A loop tryptophan is the most distinctive feature of the site studied here, a broad aromatic side chain with acidic neighbours on one side and a greasy helical surface on the other. It belongs to a VapC family toxin of a type II toxin-antitoxin system from Cyanophyceae; toxins of this family typically cut RNA. The binder is a 68-residue minibinder made of three helices.

Target sequence: MAKNLSLYLDACCLNRLFDDWSQARIRLEGEAVLEILGRCQLTDWQLVSSFALTAEIRRTPSRDRQEQVLAALEMAAFTIESTPAIIDRAQALVRQGIKNFDALHLACAEHGQISVFLTTDDRLLRRAKTLMLNVLVENPVTWLLQSRSFNGEKP
Starting design: NLKEAVKAEVKALEKAFEQGSPTEKDFRKALKMLKKFIKNNPEDERIELVVEYLKLLRLYKKFKRKNQ

Predicted starting complex, target first:
């Protein structure tokens, strides 16, 4: 049904663009996010933002980093706004031990029927396997490699 | 140096957009080139190159809307 892939990148995922790339994993994740943002503008992939992303990013201590990450979110095709259903769902996830902002992100992604939720947080990736989530949760490197296998590589 | 060349190219494309002259191929080439430069320069200068990449993506989004 949804022919255009929609992607929700959490705050840690977006921050990889600006993190220290001296570690190979961080560099690979940053490069994956860079590729994904480009694909969202060059293809019919849709980047999705939310009130939760904006709120979390605005808590960033560095003004420069905050502005840089918010600028990346300007690429979003649309923004998920808060609803009571999202809040109720997030509270249920918090009761299962998910951190407040992660719960909001997941609830937004479920509500928006997002194709994939991307995160670099290994703990969240592990917890997603045991939660009853209505959204696919993946690492951006893993997602991009899988997507290239199915869609073929393009220059 | 590379950083200044990239800034100049992005600025040139911004000017061309204000004048209504760039093609979609111009944007695709610039985006591909800049992505390669970022991957080849994983040092502190990378952050400014990423900022320029994001500026170009925003400009391309405007271009697509204008040319619908």

The tryptophan is target residue W21. Around it lie the target's L17, F18, D19 and D20, and beyond them a helical surface offers L34, L37, L42, A72 and M75, with E35, Q41 and E74 as polar partners. The binder meets this surface with its second and third helices and the loop between them. Everything reported below, structures and effects alike, comes from computer models, and no experiment has yet checked any of it. Each round changes the working design, meaning the best version so far.

The first round tests P42V/K61R. In the starting design, binder P42 sits in the loop against target W21 and R27, while K61, on helix 3, hydrogen-bonds to the backbone of E74 and A76. Predicted affinity stays about level, and the starting design is kept. V42 loses its steady contacts, whereas R61 keeps the bond to the A76 backbone and reaches Q41 and M75. R61 retains the positive charge, which may help offset what V42 gives up.

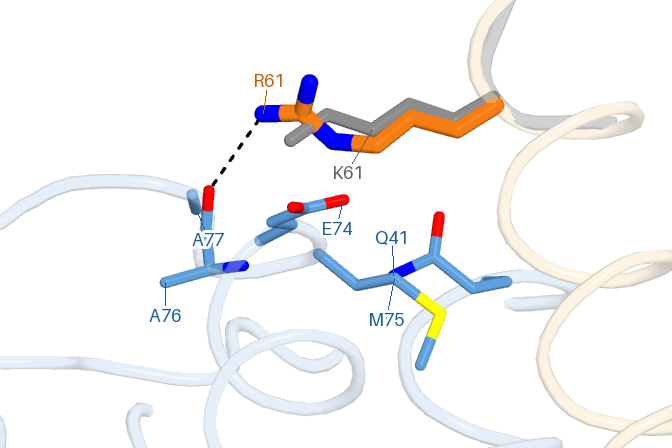
Binder mutation K61R, with the old side chain in gray, the new one in orange and target residues Q41, E74, M75, A76 and A77 in blue. Throughout, dashed lines are the polar contacts of just the one model drawn; the text goes by what most predictions agree on, which may be fewer bonds.

The second round makes one mutation, N41A, in the loop beside P42. N41 has no steady contact with the target. The mutation is predicted to be advantageous, and N41A joins the working design. A41 touches nothing either, so the change shows up only in its neighbours: P42 leaves W21 and R27, while E43 now hydrogen-bonds to the backbone of W21, despite sitting close to the like-charged D20. That new bond may contribute, but the contacts do not settle the matter.

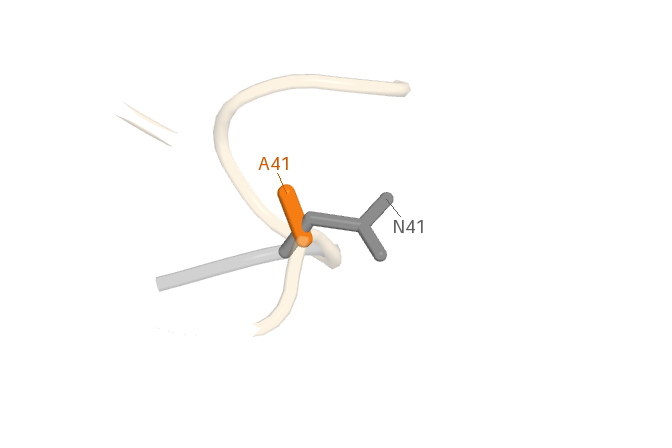
Binder mutation N41A, with no target residue close enough to be drawn.

Next comes E43K/I47W. E43 holds the W21 backbone and lies near D20; I47, one of the first residues of helix 3, rests against target F18. The modelled interface deteriorates badly, and the working design stands. K43 makes only slight contact with D20, even though their charges are opposite. W47 leaves F18 for Q68, and R46 loses its hydrogen bonds to the backbone of L17 and D19. Tryptophan is much larger than isoleucine and may disturb its surroundings, but the round cannot separate its effect from that of E43K.

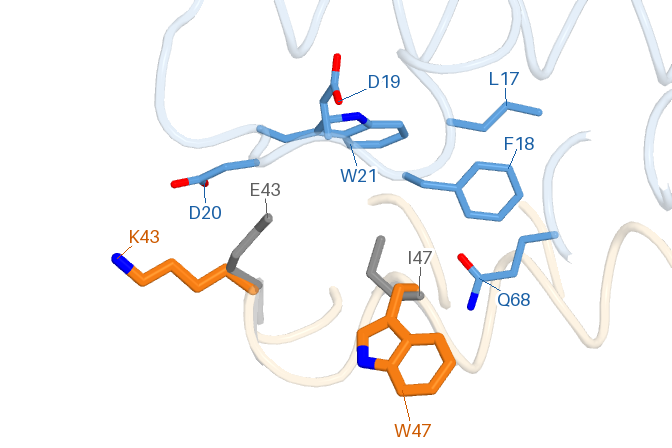
Binder mutations I47W and E43K, with target residues L17, F18, D19, D20, W21 and Q68.

Round four pairs K35Q with L54Y. K35, on helix 2, touches target L34 and forms a salt bridge with E35; L54, midway along helix 3, lies against F18 and A72. The pair is predicted to be severely damaging and is dropped. The model gives no dependable placement for the complex, so no new contacts can be read. Tyrosine is larger and more polar than leucine, which may suit this greasy spot poorly, though K35Q could share the blame.

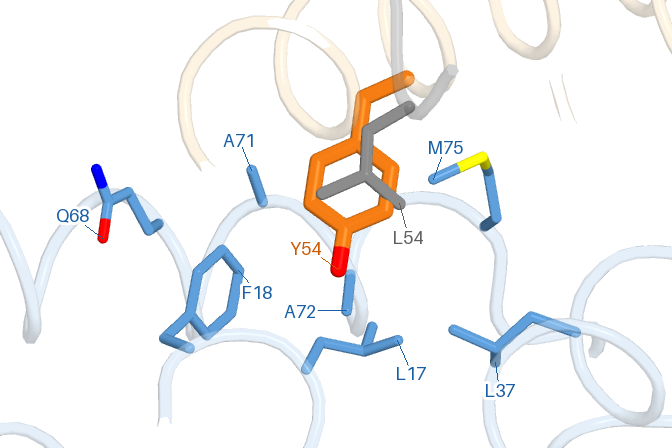
Binder mutation L54Y, with target residues L17, F18, L37, Q68, A71, A72 and M75.

Position 54 returns in the fifth round, as E43P/L54A. E43 still bonds to the W21 backbone, and L54 still covers F18 and A72. This version is predicted to bind far more weakly, and the working design is unchanged. Once more the modelled placement is unreliable. Proline cannot supply the carboxylate of E43, and alanine offers far less greasy surface than leucine; either loss, or both, may matter.

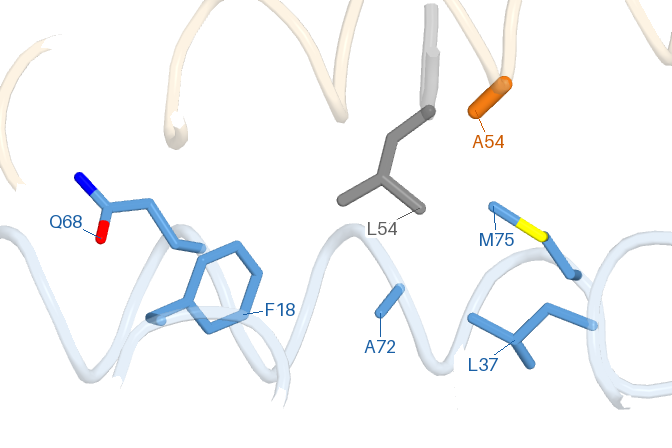
Binder mutation L54A, with target residues F18, L37, Q68, A72 and M75.

The sixth round combines I38V and K61H. I38, on helix 2, contacts target W21 and L34, and K61 again bonds to the backbone of E74 and A76. Predicted affinity rises, and both mutations are carried forward. V38 keeps both of its partners. H61 gives up the two backbone bonds, hydrogen-bonds to Q41 instead and also touches M75. Nearby, R58 gains A71 and K64 gains Q41, while L54 loses A72. Histidine can pair polar contact with a flat ring surface, which may suit Q41 and M75, but the gain belongs to the pair.

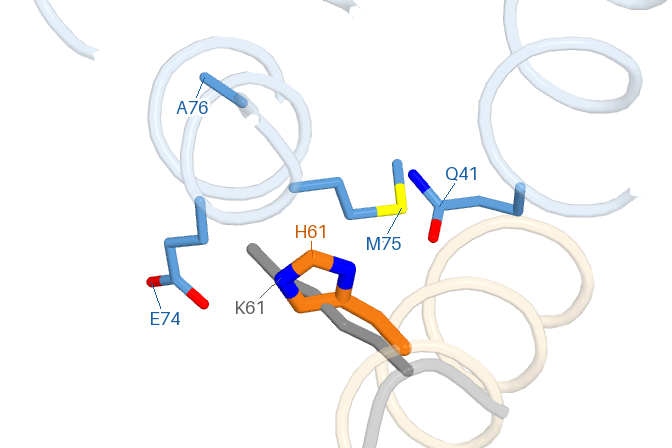
Binder mutation K61H, with target residues Q41, E74, M75 and A76.

Round seven isolates position 35 with K35H. The lysine touches L34 and makes the salt bridge with E35. The mutation is predicted to be tolerated, with no real change, so K35 stays. H35 keeps L34 but loses the salt bridge; K39 also leaves E31, and Y60 leaves L42. The likely reading is that the charge pair adds little here to predicted affinity.

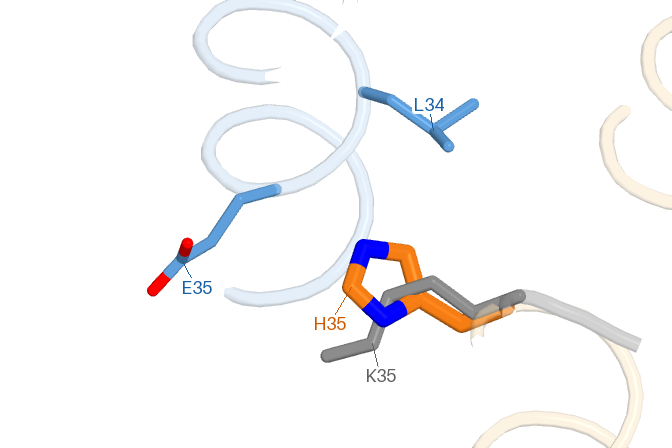
Binder mutation K35H, with target residues L34 and E35.

In round eight the single mutation is L54I. L54 now rests on target L17 and F18. The modelled interface neither improves nor deteriorates noticeably, and leucine is retained. I54 keeps F18 and exchanges L17 for A71 and A72. The two side chains are equally greasy and alike in size, which probably explains the even result.

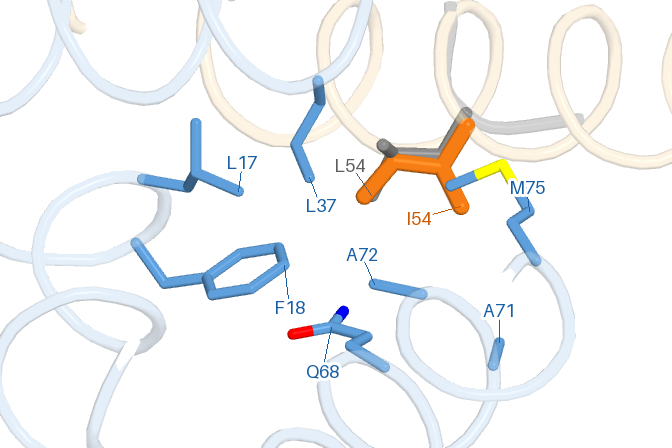
Binder mutation L54I, with target residues L17, F18, L37, Q68, A71, A72 and M75.

Round nine brings L31I/R65K. L31, on helix 2, makes only slight contact with target L42, and R65, near the end of helix 3, is equally marginal against A76 and A77. The double mutant is predicted to bind more tightly and becomes the working design. I31 now meets L42 firmly, while K65 has no steady contact. K32 also reaches L42, K35 touches E35 and K39 touches L34, though Y60 loses L42. Greasy contact between I31 and L42 is a plausible source of the gain, but R65K is not tested apart from it.

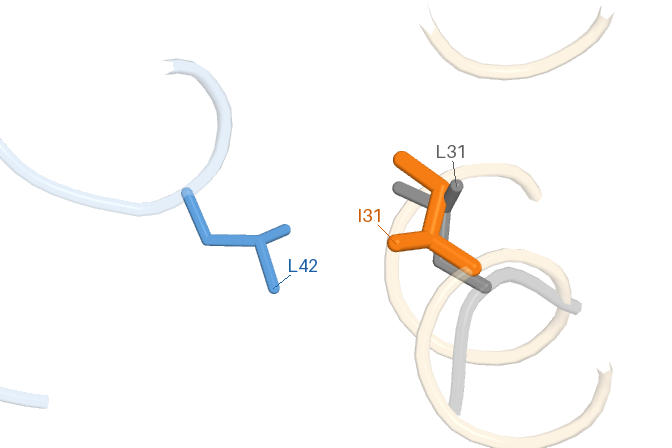
Binder mutation L31I, with target residue L42.

The tenth round joins four mutations, V6A/K32H/K35H/L54I. V6, on helix 1, has no steady contact with the target. K32 touches L42, K35 touches L34 and E35 and keeps its salt bridge with E35, and L54 covers L17 and A72. Here the modelled interface improves, and all four mutations are carried forward. A6 still touches nothing, H32 has only a slight hold on L42, and H35 keeps L34 alone. I54 meets F18, A71 and A72. Y53 meanwhile loses hydrogen bonds to the backbone of L34 and G38. K35H and L54I were each neutral alone in an earlier background, and the contacts do not explain why the set does better.

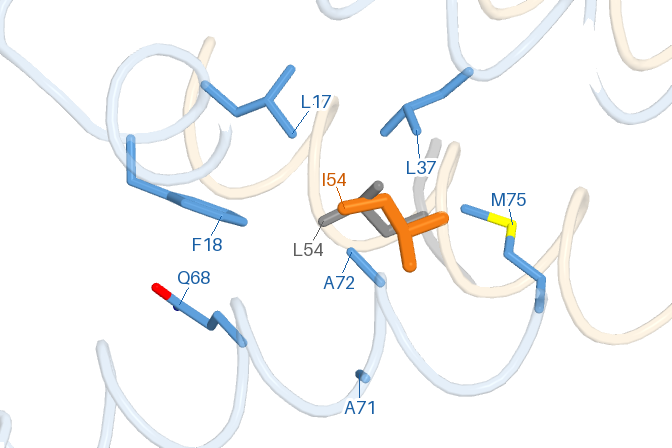
Binder mutation L54I, with target residues L17, F18, L37, Q68, A71, A72 and M75.

Round eleven tests I47T at the position facing target F18. Predicted affinity is essentially unchanged, and I47 remains. T47 makes only slight contact with F18 and Q68, and I54 loses F18. A smaller, more polar side chain costs greasy contact, yet the model appears to accept that loss at this spot.

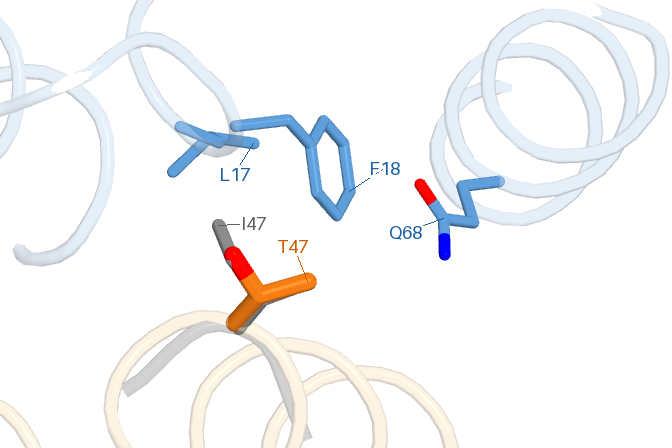
Binder mutation I47T, with target residues L17, F18 and Q68.

The twelfth round changes four contact residues, E43K/V50Y/L57A/R58Y. E43 touches W21 and bonds to its backbone; V50 lies against L17 and F18; L57 reaches L37, G38, Q41 and M75; and R58 touches A71 and M75 while forming a salt bridge with E74. The combination is predicted to be heavily damaging, and none of it is kept. No trustworthy placement emerges. Replacing L57 with alanine removes much greasy surface and R58Y removes a charge, so several losses may add up, with none singled out.

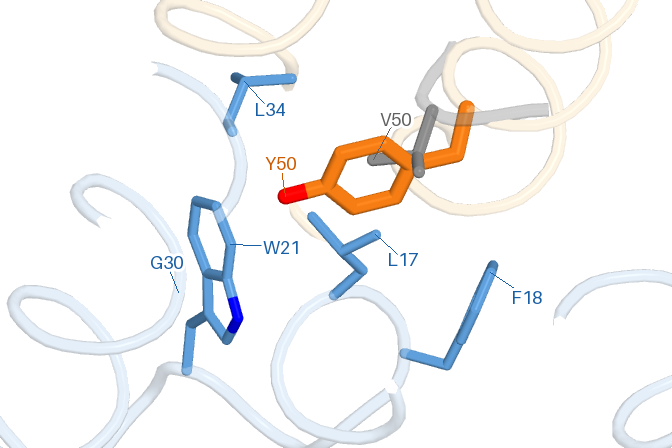
Binder mutation V50Y, with target residues L17, F18, W21, G30 and L34.

Round thirteen is K29D/K39L, both on helix 2. K29 has no steady contact, and K39 hydrogen-bonds to target R27 through its own backbone. The pair is predicted to be tolerated at roughly equal affinity, and the working design is kept. D29 also stays clear of the target. L39 touches E31 and no longer shows the bond to R27, while E43 loses its contact with W21. Since the K39 side chain was not making that bond, its replacement may matter little.

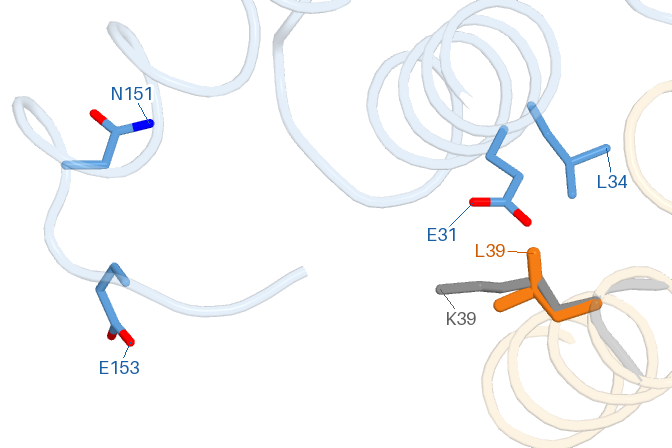
Binder mutation K39L, with target residues E31, L34, N151 and E153.

Round fourteen alters four residues at once, R28Y/R46Q/Y53F/Y60E. R28 touches L42 and bonds to its backbone; R46 lies on W21 and bonds to the backbone of L17 and D19; Y53 touches L34; and Y60 touches Q41. Predicted affinity falls sharply, and the set is rejected. Y28 keeps L42 without the hydrogen bond, Q46 keeps W21 and L17 but loses D19, F53 still meets L34, and E60 has only slight contact with Q41. E43 also lets go of W21. Lost polar bonds and positive charge may weaken the fit, though the four changes cannot be ranked.

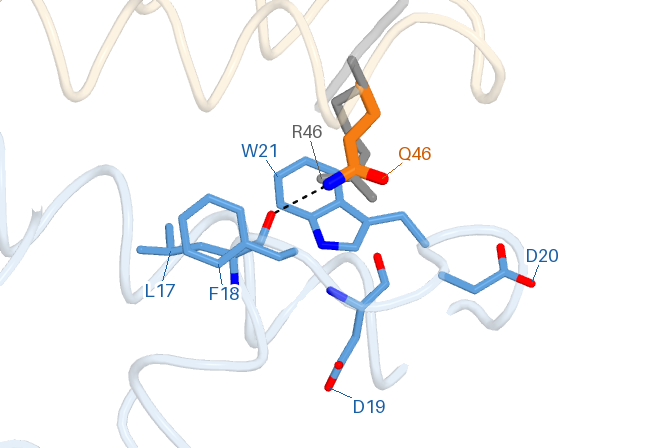
Binder mutation R46Q, with target residues L17, F18, D19, D20 and W21.

In round fifteen K39L returns, now with K11D. K11, on helix 1, does not steadily touch the target, and K39 again bonds to R27 through its backbone. Predicted affinity holds steady, and neither mutation is adopted. D11 remains without contact, and L39 again touches E31. A charge reversal so far from any steady contact would be expected to have little effect.

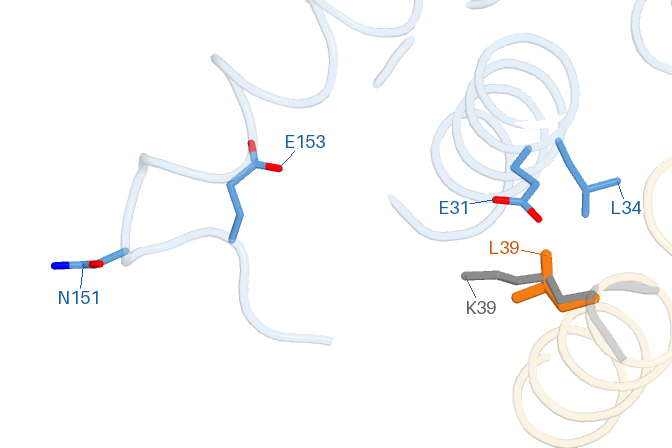
Binder mutation K39L, with target residues E31, L34, N151 and E153.

Round sixteen joins I47W and L57V. I47 rests on F18, and L57 spans L37, G38, Q41 and M75. The double mutant is predicted to bind much more weakly, so the working design stays put. Its placement is too uncertain for contacts to be read. Tryptophan may be too large at 47, and valine may be too short at 57, but the two remain entangled.

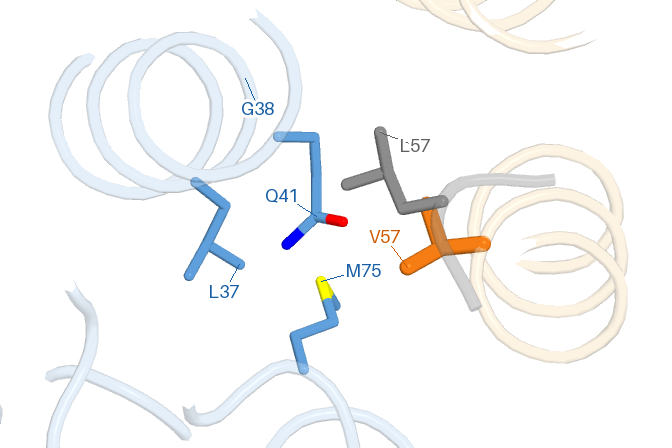
Binder mutation L57V, with target residues L37, G38, Q41 and M75.

Round seventeen takes K39L alone, with the K39 backbone still bonded to R27. The result is predicted to be neutral, and lysine is kept. L39 touches E31, and the bond to R27 is again absent. Whatever greasy surface leucine adds probably has little use beside an acidic residue.

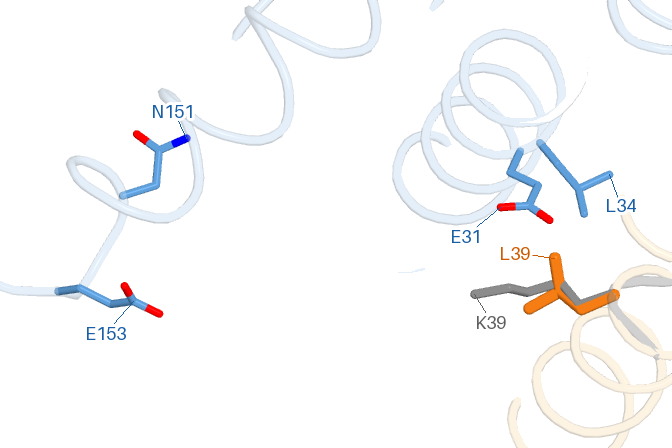
Binder mutation K39L, with target residues E31, L34, N151 and E153.

Round eighteen is V51I. V51, on helix 3, touches target Q68. The modelled interface comes out about even, and V51 is retained. I51 also touches Q68, while I54 loses F18. One extra carbon seems to bring no clear advantage here.

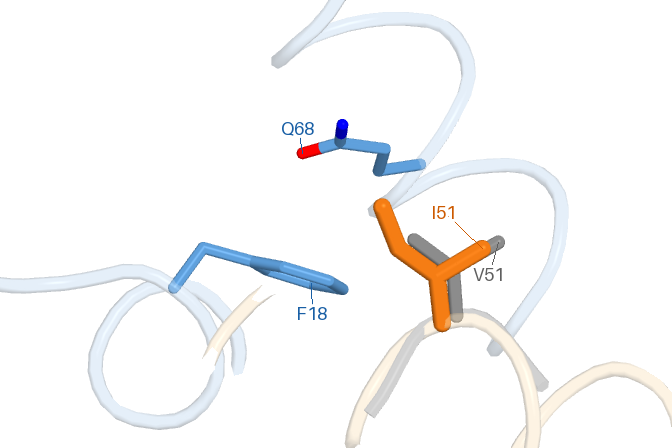
Binder mutation V51I, with target residues F18 and Q68.

The best design overall is therefore the one formed in round ten. It carries V6A, L31I, K32H, K35H, I38V, N41A, L54I, K61H and R65K, and is predicted to bind far more tightly than the starting design.

Final design: NLKEAAKAEVKALEKAFEQGSPTEKDFRKAIHMLHKFVKNAPEDERIELVVEYIKLLRLYHKFKKKNQ

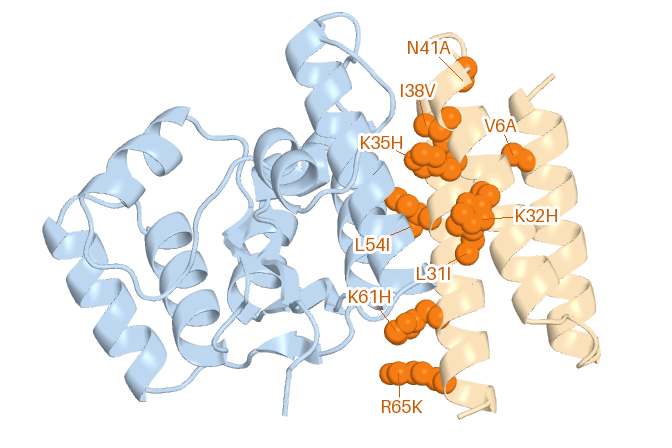
The whole final complex, with the target in pale blue, the binder in pale orange and the side chains that differ from the start as orange spheres.

Taken together, the predictions favor a binder that covers the target's greasy surface with medium-sized aliphatic side chains. Positions 31 and 38 serve L42 and the W21/L34 pair, and isoleucine and valine there belong to improved versions. Position 54 accepts leucine or isoleucine against F18 and the nearby alanines; tyrosine and alanine appear there only in combinations that fail badly. Position 57 keeps leucine against L37 and M75, since both shorter replacements occur in failed sets. Position 47 tolerates isoleucine or threonine, while tryptophan fails in both of its pairings.

Polar contacts matter around that core. The models retain E43 at the W21 backbone, R46 on W21 and the backbone of L17 and D19, R28 at L42, and R58 beside E74. Replacements at these positions fail only in company, so each one's importance is likely rather than shown. Lysine at 43 looks attractive beside D20, yet both sets containing it do far worse. Histidine at 61, facing Q41 and M75, is part of a gain. By contrast, the salt bridge from position 35 to E35 seems dispensable, and K39L is neutral every time.

The advice the models support is to keep the aliphatic core near its present size, preserve the polar holds around W21, and avoid bulky aromatics at 47 and probably at 54. N41A, the only single mutation to improve the prediction, is also a reminder that a residue without target contacts can still matter.